# Side-chain swaps in a nanobody against a DUF3127 domain-containing protein

The target is a DUF3127 domain-containing protein from Pseudomonadota.

Target sequence: MAVLEGNVAFVNLDEHEVYQGQSTGKYSLVLSLESADADKLAEQGVKLREYEGTKQRKFASKYDVPLFDAEGMDFNGRLTRGSKVRIAYQEGQEHPVHGVSTYLNKVKVLELAEAADGGGDF

Starting nanobody, numbered sequentially along the chain: QVQLVESGGGLVQPRGSLRLSCAASGFIFGDRVWSWYRQAPGKEREMVSTIDLWLGSINYSDSVKGRFTISRDNAKNTVYLHMNSLKPEDTAVYYCNAYTDDSNPWGQGTQVTVSS

Co-folded model of the target and the binder:
Amino acid sequence: MAVLEGNVAFVNLDEHEVYQGQSTGKYSLVLSLESADADKLAEQGVKLREYEGTKQRKFASKYDVPLFDAEGMDFNGRLTRGSKVRIAYQEGQEHPVHGVSTYLNKVKVLELAEAADGGGDF
Amino acid sequence: QVQLVESGGGLVQPRGSLRLSCAASGFIFGDRVWSWYRQAPGKEREMVSTIDLWLGSINYSDSVKGRFTISRDNAKNTVYLHMNSLKPEDTAVYYCNAYTDDSNPWGQGTQVTVSS
């Protein structure tokens, strides 16, 4: 089990991610990563996508993902885009073309972003 | 459960063209990696082309670069392989694959035969 920090780009941890109106059967978290952390994943064989100069990776789980606050206690809020987190994750099997899979084990919320940003719905 | 059905194979003359289709039904996919593989008699199955929808990347084997193009029609849940400048060595059964970490369905294949 490895550890990584990043900022939340997309989050589906309360319910499974939905694609075209149907559940994928998985919870998911997409992190925006600083270059050093992105390089760490790339050295391990993990493929990353680029979005406006920022590298991102999805971490997914079939199982409920426990969330903790910065003090290590149960996190009772809703994790929001822009929040800074530390995750525990596992690497899966390496595929020659698709790279190494990444499974999400748990999330520590280091800095919670404001959920009430009115610009986020438009 | 995802089911894949390939179509569009057939007999074609050298330098001809074909379009293969791979239609998906069942469980809807988002982050799947779609691939075309082929297998000629007596040979190992080999990758032809991939499209990774999440990464936004497309790859081709060296033997088909510049001649084949993979594409997707989102509305039809279908992936295509556009094959141009066909050669006798392209003769094979072509298989569609839609990979994720916990699901790796394959189609039954479609025969492409390029006459010599």
């Amino acid at each position: 089990m490895a550890v990584l920090e990043g900022n939340v780009a997309f989050v589906n941890l309360d319910e499974h991610e939905v694609y075209q109106g149907q559940s994928t059967g998985k919870y998911s978290l997409v992190l925006s990563l600083e270059s050093a952390d992105a390089d760490k994943l790339a050295e391990q064989g993990v493929k990353l996508r680029e979005y406006e100069g920022t590298k991102q990776r999805k971490f997914a789980s079939k199982y409920d993902v426990p969330l903790f606050d910065a003090e290590g206690m149960d996190f009772n809020g809703r994790l929001t885009r822009g929040s800074k987190v530390r995750i525990a994750y596992q690497e899966g099997q390496e595929h020659p073309v698709h790279g190494v899979s990444t499974y999400l084990n748990k999330v520590k919320v280091l800095e919670l972003a404001e959920a009430a940003d009115g610009g986020g719905d438009f | 459960q995802v089911q894949l059905v390939e179509s569009g194979g057939g007999l074609v003359q050298p330098r001809g063209s074909l379009r293969l289709s791979c239609a998906a039904s069942g469980f809807i996919f988002g982050d799947r990696v779609w691939s075309w593989y082929r297998q000629a008699p007596g040979k190992e199955r080999e990758m032809v082309s991939t499209i990774d929808l999440w990464l936004g990347s497309i790859n081709y084997s060296d033997s088909v670069k510049g001649r084949f193009t993979i594409s997707r029609d989102n509305a039809k849940n279908t992936v295509y392989l556009h094959m141009n400048s066909l050669k006798p060595e392209d003769t094979a059964v072509y298989y569609c694959n839609a990979y994720t970490d916990d699901s790796n369905p394959w189609g039954q294949g479609t025969q492409v035969t390029v006459s010599s």

All structures and binding changes here are computed predictions, and none has been confirmed by measurement.

## Leucine for Thr50, arginine for Asn59

With leucine in place of Thr50 and arginine in place of Asn59, both in the binder's CDR2, the variant likely loses on binding to the reference (the best design so far, here the starting nanobody). Thr50 rests against the target's Val97, which Asn59 only grazes. Larger side chains may crowd this spot, but the variant cannot be placed reliably.

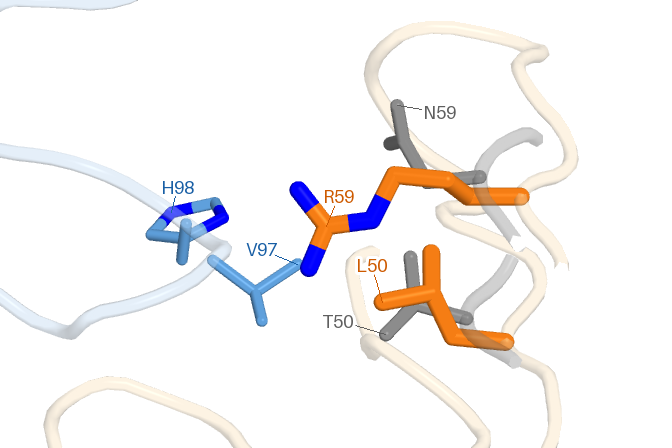
Leu50 and Arg59 near target Val97 and His98, with old side chains gray, new ones orange and target residues blue. The close-ups each come from a single predicted structure, whose polar contacts are dashed; the text follows the consensus of the predictions, so the two can differ.

## Arginine for Val33, aspartate for Tyr99

With arginine in place of Val33 (CDR1) and aspartate in place of Tyr99 (CDR3), predicted affinity falls. Both original residues touch the target's His98, and Tyr99 also meets its His95. The variant's position is uncertain, but charges may be poor substitutes for these uncharged surfaces.

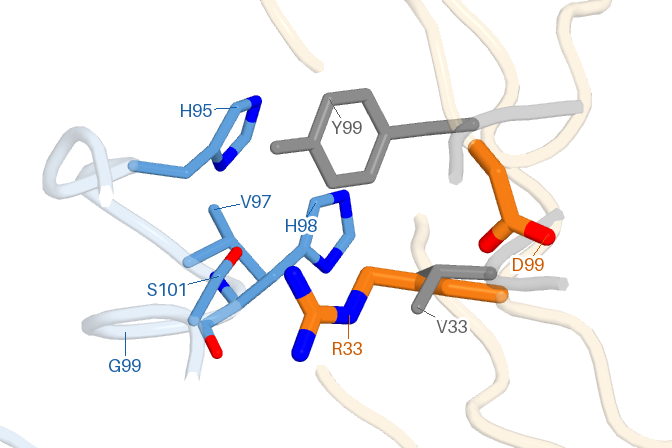
Arg33 and Asp99, overlaid on the reference pose, near target His95, Val97 and His98.

## Proline for Gly30, aspartate for Arg32

The binder with proline in place of Gly30 and aspartate in place of Arg32, both in CDR1, is expected to grip less tightly. Gly30 brushes the target's Tyr19, while Arg32 has no lasting partner. No dependable complex emerges, so the contacts leave the loss unexplained.

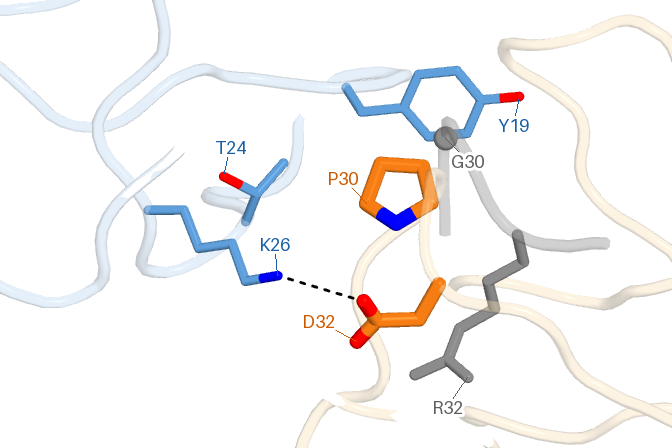
Pro30 and Asp32 near target Tyr19, Thr24 and Lys26.

## Proline for Gly30, methionine for Asp52

Proline in place of Gly30, with methionine in place of Asp52 (CDR2), far outperforms the reference in predicted binding. Pro30 lies against the target's Tyr19, and Met52 reaches its His98, where aspartate had no stable contact. The binder's Phe27 and Phe29 also gather around Tyr19, with Phe29 touching target Gln22.

Proline may brace the loop while methionine adds a flexible nonpolar surface. Since Pro30 also appears in the previous variant, its partner swap evidently matters. Both swaps are carried forward as the new reference.

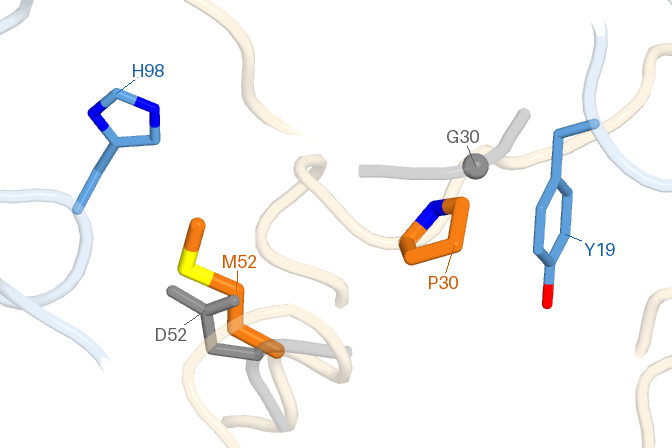
Pro30 and Met52 with target Tyr19 and His98.

## Aspartate for Thr100, tyrosine for Asp102

Aspartate in place of Thr100 and tyrosine in place of Asp102, both in CDR3, likely tie with the reference on binding. Asp102's salt bridges to target Lys26 and Lys62 give way to a ring that contacts both lysines and Tyr103 and hydrogen-bonds to the target's Ala60 backbone. Asp100 bridges to Lys26, where threonine had no partner. Gains and losses may cancel, and the reference stays.

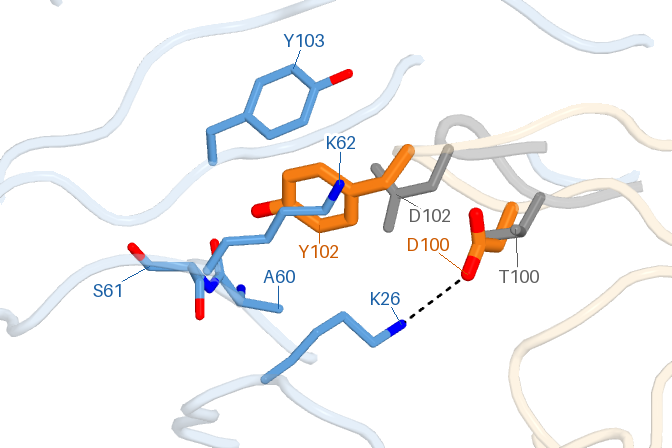
Asp100 and Tyr102 with target Lys26, Ala60, Lys62 and Tyr103.

## Tyrosine for Phe27, asparagine for Leu55

With tyrosine in place of Phe27 (CDR1) and asparagine in place of Leu55 (CDR2), much predicted affinity is lost. Phe27 touches target Tyr19, Gln20 and Gln22, and Leu55 lies along target Lys47, Leu48 and Arg49. The variant's placement is unreliable, but polar asparagine may poorly match that leucine and the nonpolar stems of the basic residues.

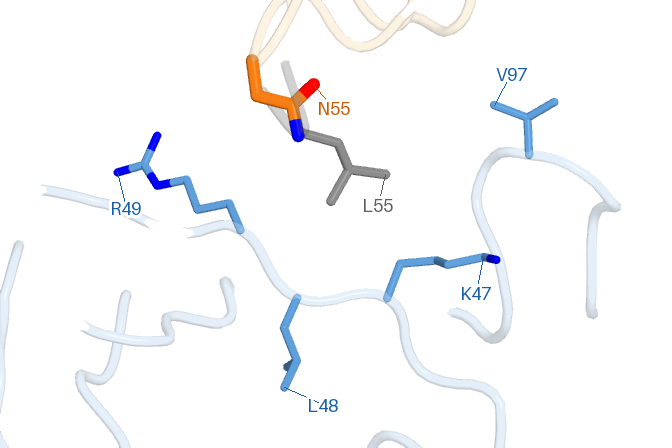
Asn55, overlaid on the reference pose, near target Lys47, Leu48 and Arg49.

## Phenylalanine for Thr50, threonine for Tyr99

The form with phenylalanine in place of Thr50 and threonine in place of Tyr99 is modelled to grip far less tightly. Phe50 keeps the contact with target Val97, while Thr99 keeps target His95 but loses His98. Removing the large ring may leave a gap, although bulk at position 50 could also be responsible.

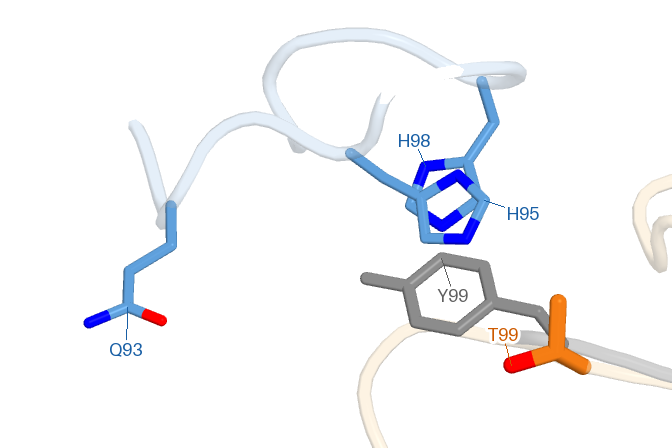
Thr99 with target Gln93, His95 and His98.

## Serine for Thr50, glutamine for Tyr99

Serine in place of Thr50, with glutamine in place of Tyr99, falls far below the reference in computed binding. Ser50 trades contact with target Val97 for a hydrogen bond to His98, and Gln99 finds no lasting partner. The binder's Asp101 also loses its hydrogen bonds to target Ser101 and Tyr103, suggesting that the disturbance spreads along CDR3.

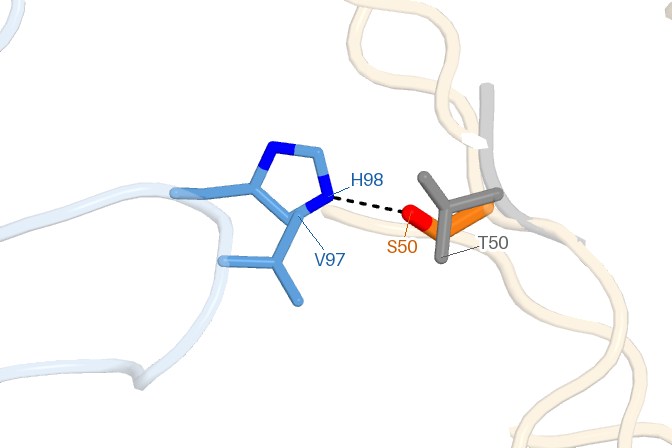
Ser50 with target Val97 and His98.

## Tyrosine for Asp31, glutamate for Asp102

Tyrosine in place of Asp31 (CDR1) and glutamate in place of Asp102 likely lose heavily on binding. Asp31 only skims target Lys58 and His98, while Asp102 pairs with target Lys26 and Lys62. Glutamate preserves the charge, so the new ring is a plausible suspect, but there is no trustworthy complex to check.

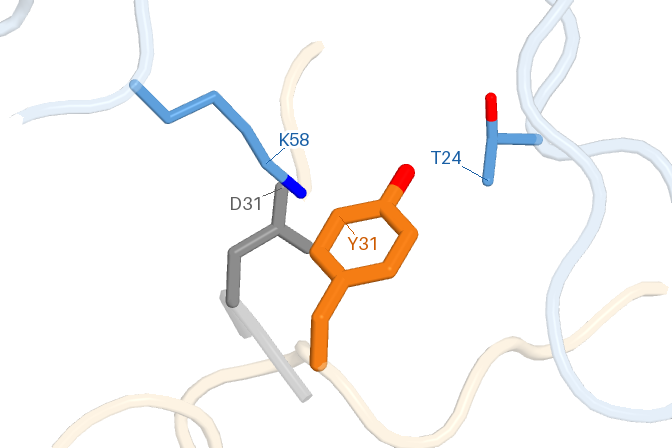
Tyr31, overlaid on the reference pose, near target Thr24 and Lys58.

## Leucine for Phe27, glutamine for Trp54

With leucine in place of Phe27 and glutamine in place of Trp54 (CDR2), expected affinity drops sharply. Phe27 loses the ring it holds against target Tyr19. Trp54 covers target Val30, Arg49, Arg57 and Lys58, and its broad indole suits such long basic side chains. The variant's pose is unresolved, and either missing ring could matter.

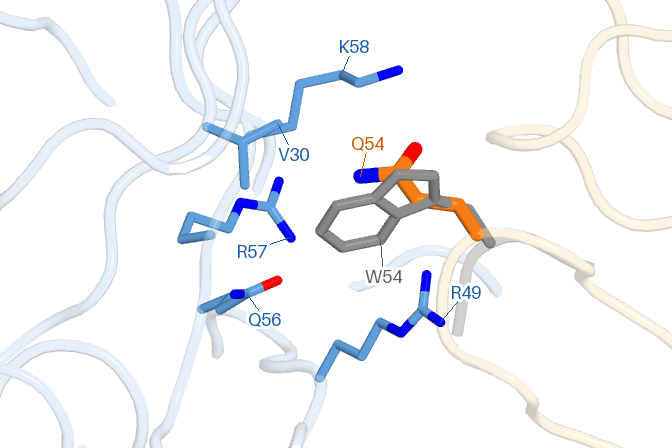
Gln54 near target Val30, Arg49, Arg57 and Lys58.

## Threonine for Ser57, histidine for Tyr99

The binder with threonine in place of Ser57 (CDR2) and histidine in place of Tyr99 is predicted to hold less tightly. Neither residue at position 57 engages the target steadily. His99 touches and hydrogen-bonds to target His95 but misses His98, and the binder's Leu55 leaves target Arg49. A smaller, more polar ring may fill this space less well.

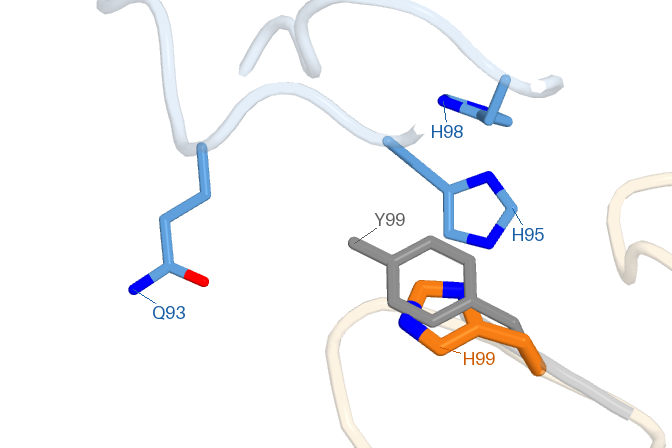
His99 with target Gln93, His95 and His98.

## Glycine for Phe29, methionine for Asp101

Glycine in place of Phe29 (CDR1), with methionine in place of Asp101 (CDR3), underperforms the reference in modelled binding. Glycine gives up the ring's contacts with target Tyr19, Gln22, Ser23 and Thr24. Methionine still touches target Tyr103 but cannot reproduce the carboxylate's hydrogen bonds to that residue and Ser101. Either loss could explain the result.

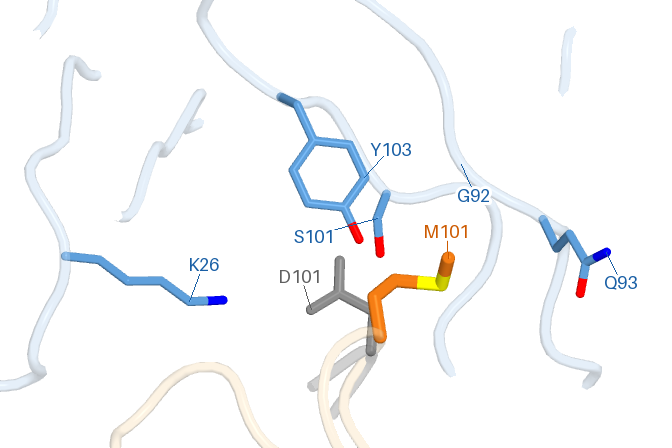
Met101 near target Gln93, Ser101 and Tyr103.

## Phenylalanine for Ser57, threonine for Asp102

Phenylalanine in place of Ser57 and threonine in place of Asp102 likely lose by a wide margin on binding. One swap adds bulk where serine has no steady partner, and the other removes the charge facing target Lys26 and Lys62. Threonine also lacks the ring that may have compensated in the Tyr102 variant, though the uncertain pose leaves the cause open.

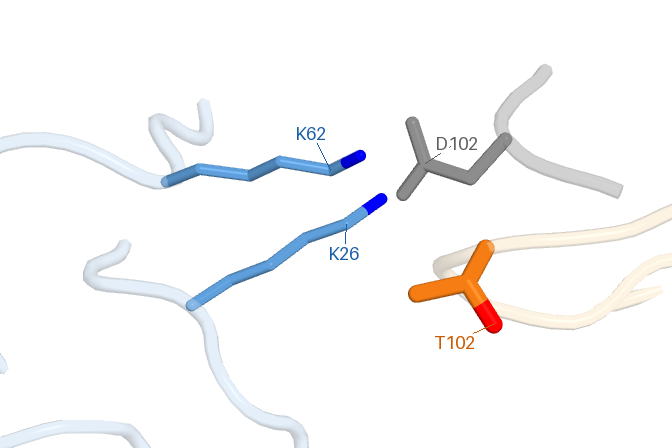
Thr102, overlaid on the reference pose, near target Lys26 and Lys62.

## Alanine for Val33, aspartate for Thr100

With alanine in place of Val33 and aspartate in place of Thr100, predicted affinity rises. Valine touches target His95, Val97 and His98, whereas alanine keeps only His98. Asp100 lightly meets target Lys26 and His98. The binder's Asp31 gains a backbone hydrogen bond to His98, Met52 shifts from His98 to Val97, and Trp54 adds target Gln56.

The smaller residue may let the loops settle, and the acid may suit the nearby lysine, but neither effect is isolated. This variant becomes the reference.

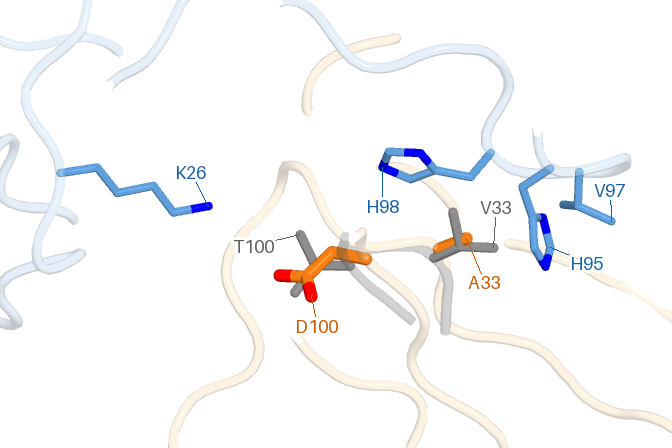
Ala33 and Asp100 with target Lys26, His95, Val97 and His98.

## Threonine for Asp31, arginine for Trp54

The form with threonine in place of Asp31 and arginine in place of Trp54 is expected to grip much less tightly. In this reference, Asp31 forms a salt bridge with target Lys58. The swaps remove that acid and add a positive charge where tryptophan meets target Arg49, Arg57 and Lys58. Repulsion is plausible, although the variant cannot be positioned with confidence.

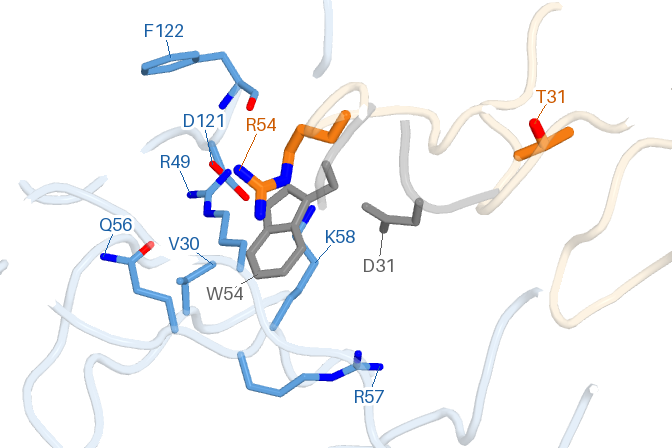
Arg54 and Thr31, overlaid on the reference pose, near target Arg49, Arg57 and Lys58.

## Tyrosine for Trp54, glutamine for Asp100

Tyrosine in place of Trp54, with glutamine in place of Asp100, trails the reference badly in predicted binding. Trp54 spans the basic patch and hydrogen-bonds to target Asp121, while Asp100 makes only glancing contacts. No reliable complex is obtained. Tyrosine may be too small for the patch, though the lost charge could contribute.

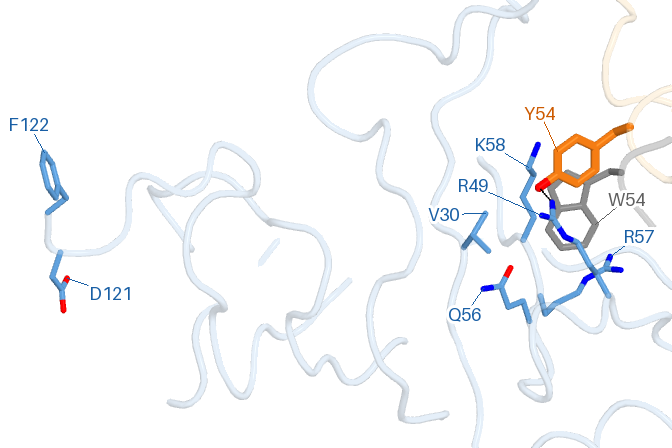
Tyr54 near target Val30, Arg49, Arg57, Lys58 and Asp121.

## Tyrosine for Phe27, phenylalanine for Tyr99

Tyrosine in place of Phe27 and phenylalanine in place of Tyr99 likely win on binding. Phe27 touches target Gln20 and Gln22 in this reference, while Tyr27 hydrogen-bonds to Gln20 and touches Tyr19 and Gln22. Phe99 moves from target His95 and His98 to Gln93, and the binder's Ala33 and Thr50 pick up His95.

Position 99 therefore seems to need a large ring more than a hydroxyl or a particular histidine contact. Tyr27's presence here also points toward Asn55 as the cause of their earlier joint loss, though the background differs. Both swaps join the reference.

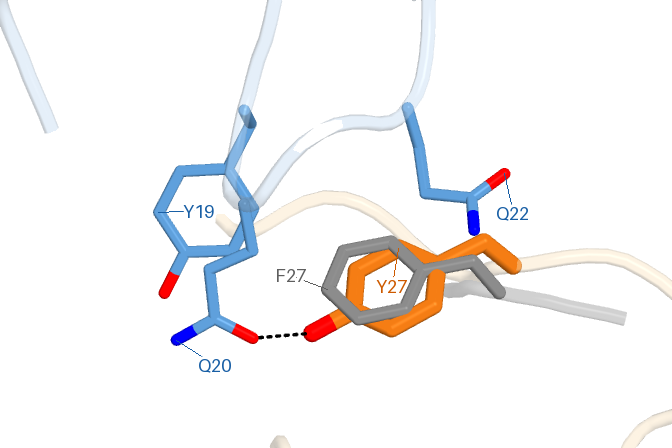
Tyr27 with target Tyr19, Gln20 and Gln22.

## Tyrosine for Ser35, tyrosine for Asp101

With tyrosine in place of both Ser35 (CDR1) and Asp101, computed affinity falls steeply. Ser35 just reaches target His95. Asp101 sits against target Gly92 and hydrogen-bonds with Gln93, Ser101 and Tyr103. Bulky rings could crowd either site and break this network, but the variant's pose is undetermined.

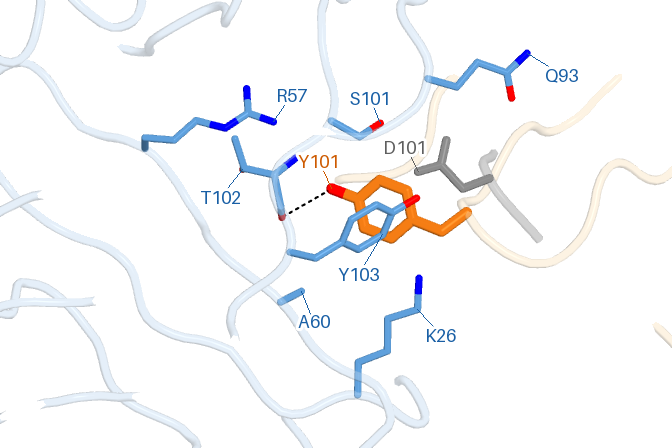
Tyr101 near target Gln93, Ser101 and Tyr103.

## What the target wants from a binder

The best design carries Tyr27, Pro30, Ala33, Met52, Phe99 and Asp100. It is predicted to bind far better than the start, through a confidently modelled interface.

Final sequence: QVQLVESGGGLVQPRGSLRLSCAASGYIFPDRAWSWYRQAPGKEREMVSTIMLWLGSINYSDSVKGRFTISRDNAKNTVYLHMNSLKPEDTAVYYCNAFDDDSNPWGQGTQVTVSS

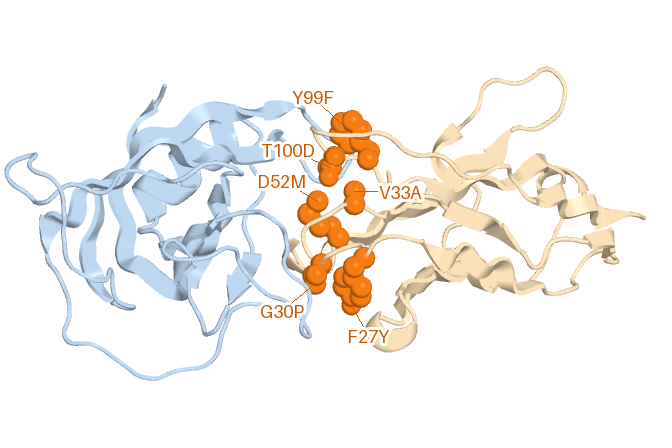
The whole final complex, with the target pale blue, the binder pale orange and side chains that differ from the start as orange spheres.

Because the swaps come in pairs, preferences at single positions are inferences. In CDR1, the predictions favor aromatic residues at 27 and 29 and proline at 30 around target Tyr19, aspartate at 31 facing target Lys58, and a small residue at 33.

In CDR2, they favor tryptophan at 54 across target Val30, Arg49, Arg57 and Lys58, with leucine at 55 against target Lys47 and Leu48. Threonine at 50 and methionine at 52 suit the target loop running from His95 to His98.

In CDR3, they favor a large aromatic ring at 99 and aspartate at 101 to hydrogen-bond with target Gln93, Ser101 and Tyr103. Aspartate at 102 pairs with target Lys62, although tyrosine appears tolerable there alongside Asp100.

The predictions argue against replacing Trp54, putting smaller or more polar residues at binder positions 29, 55 and 99, and adding bulk at 31, 33, 35, 50, 57 or 101.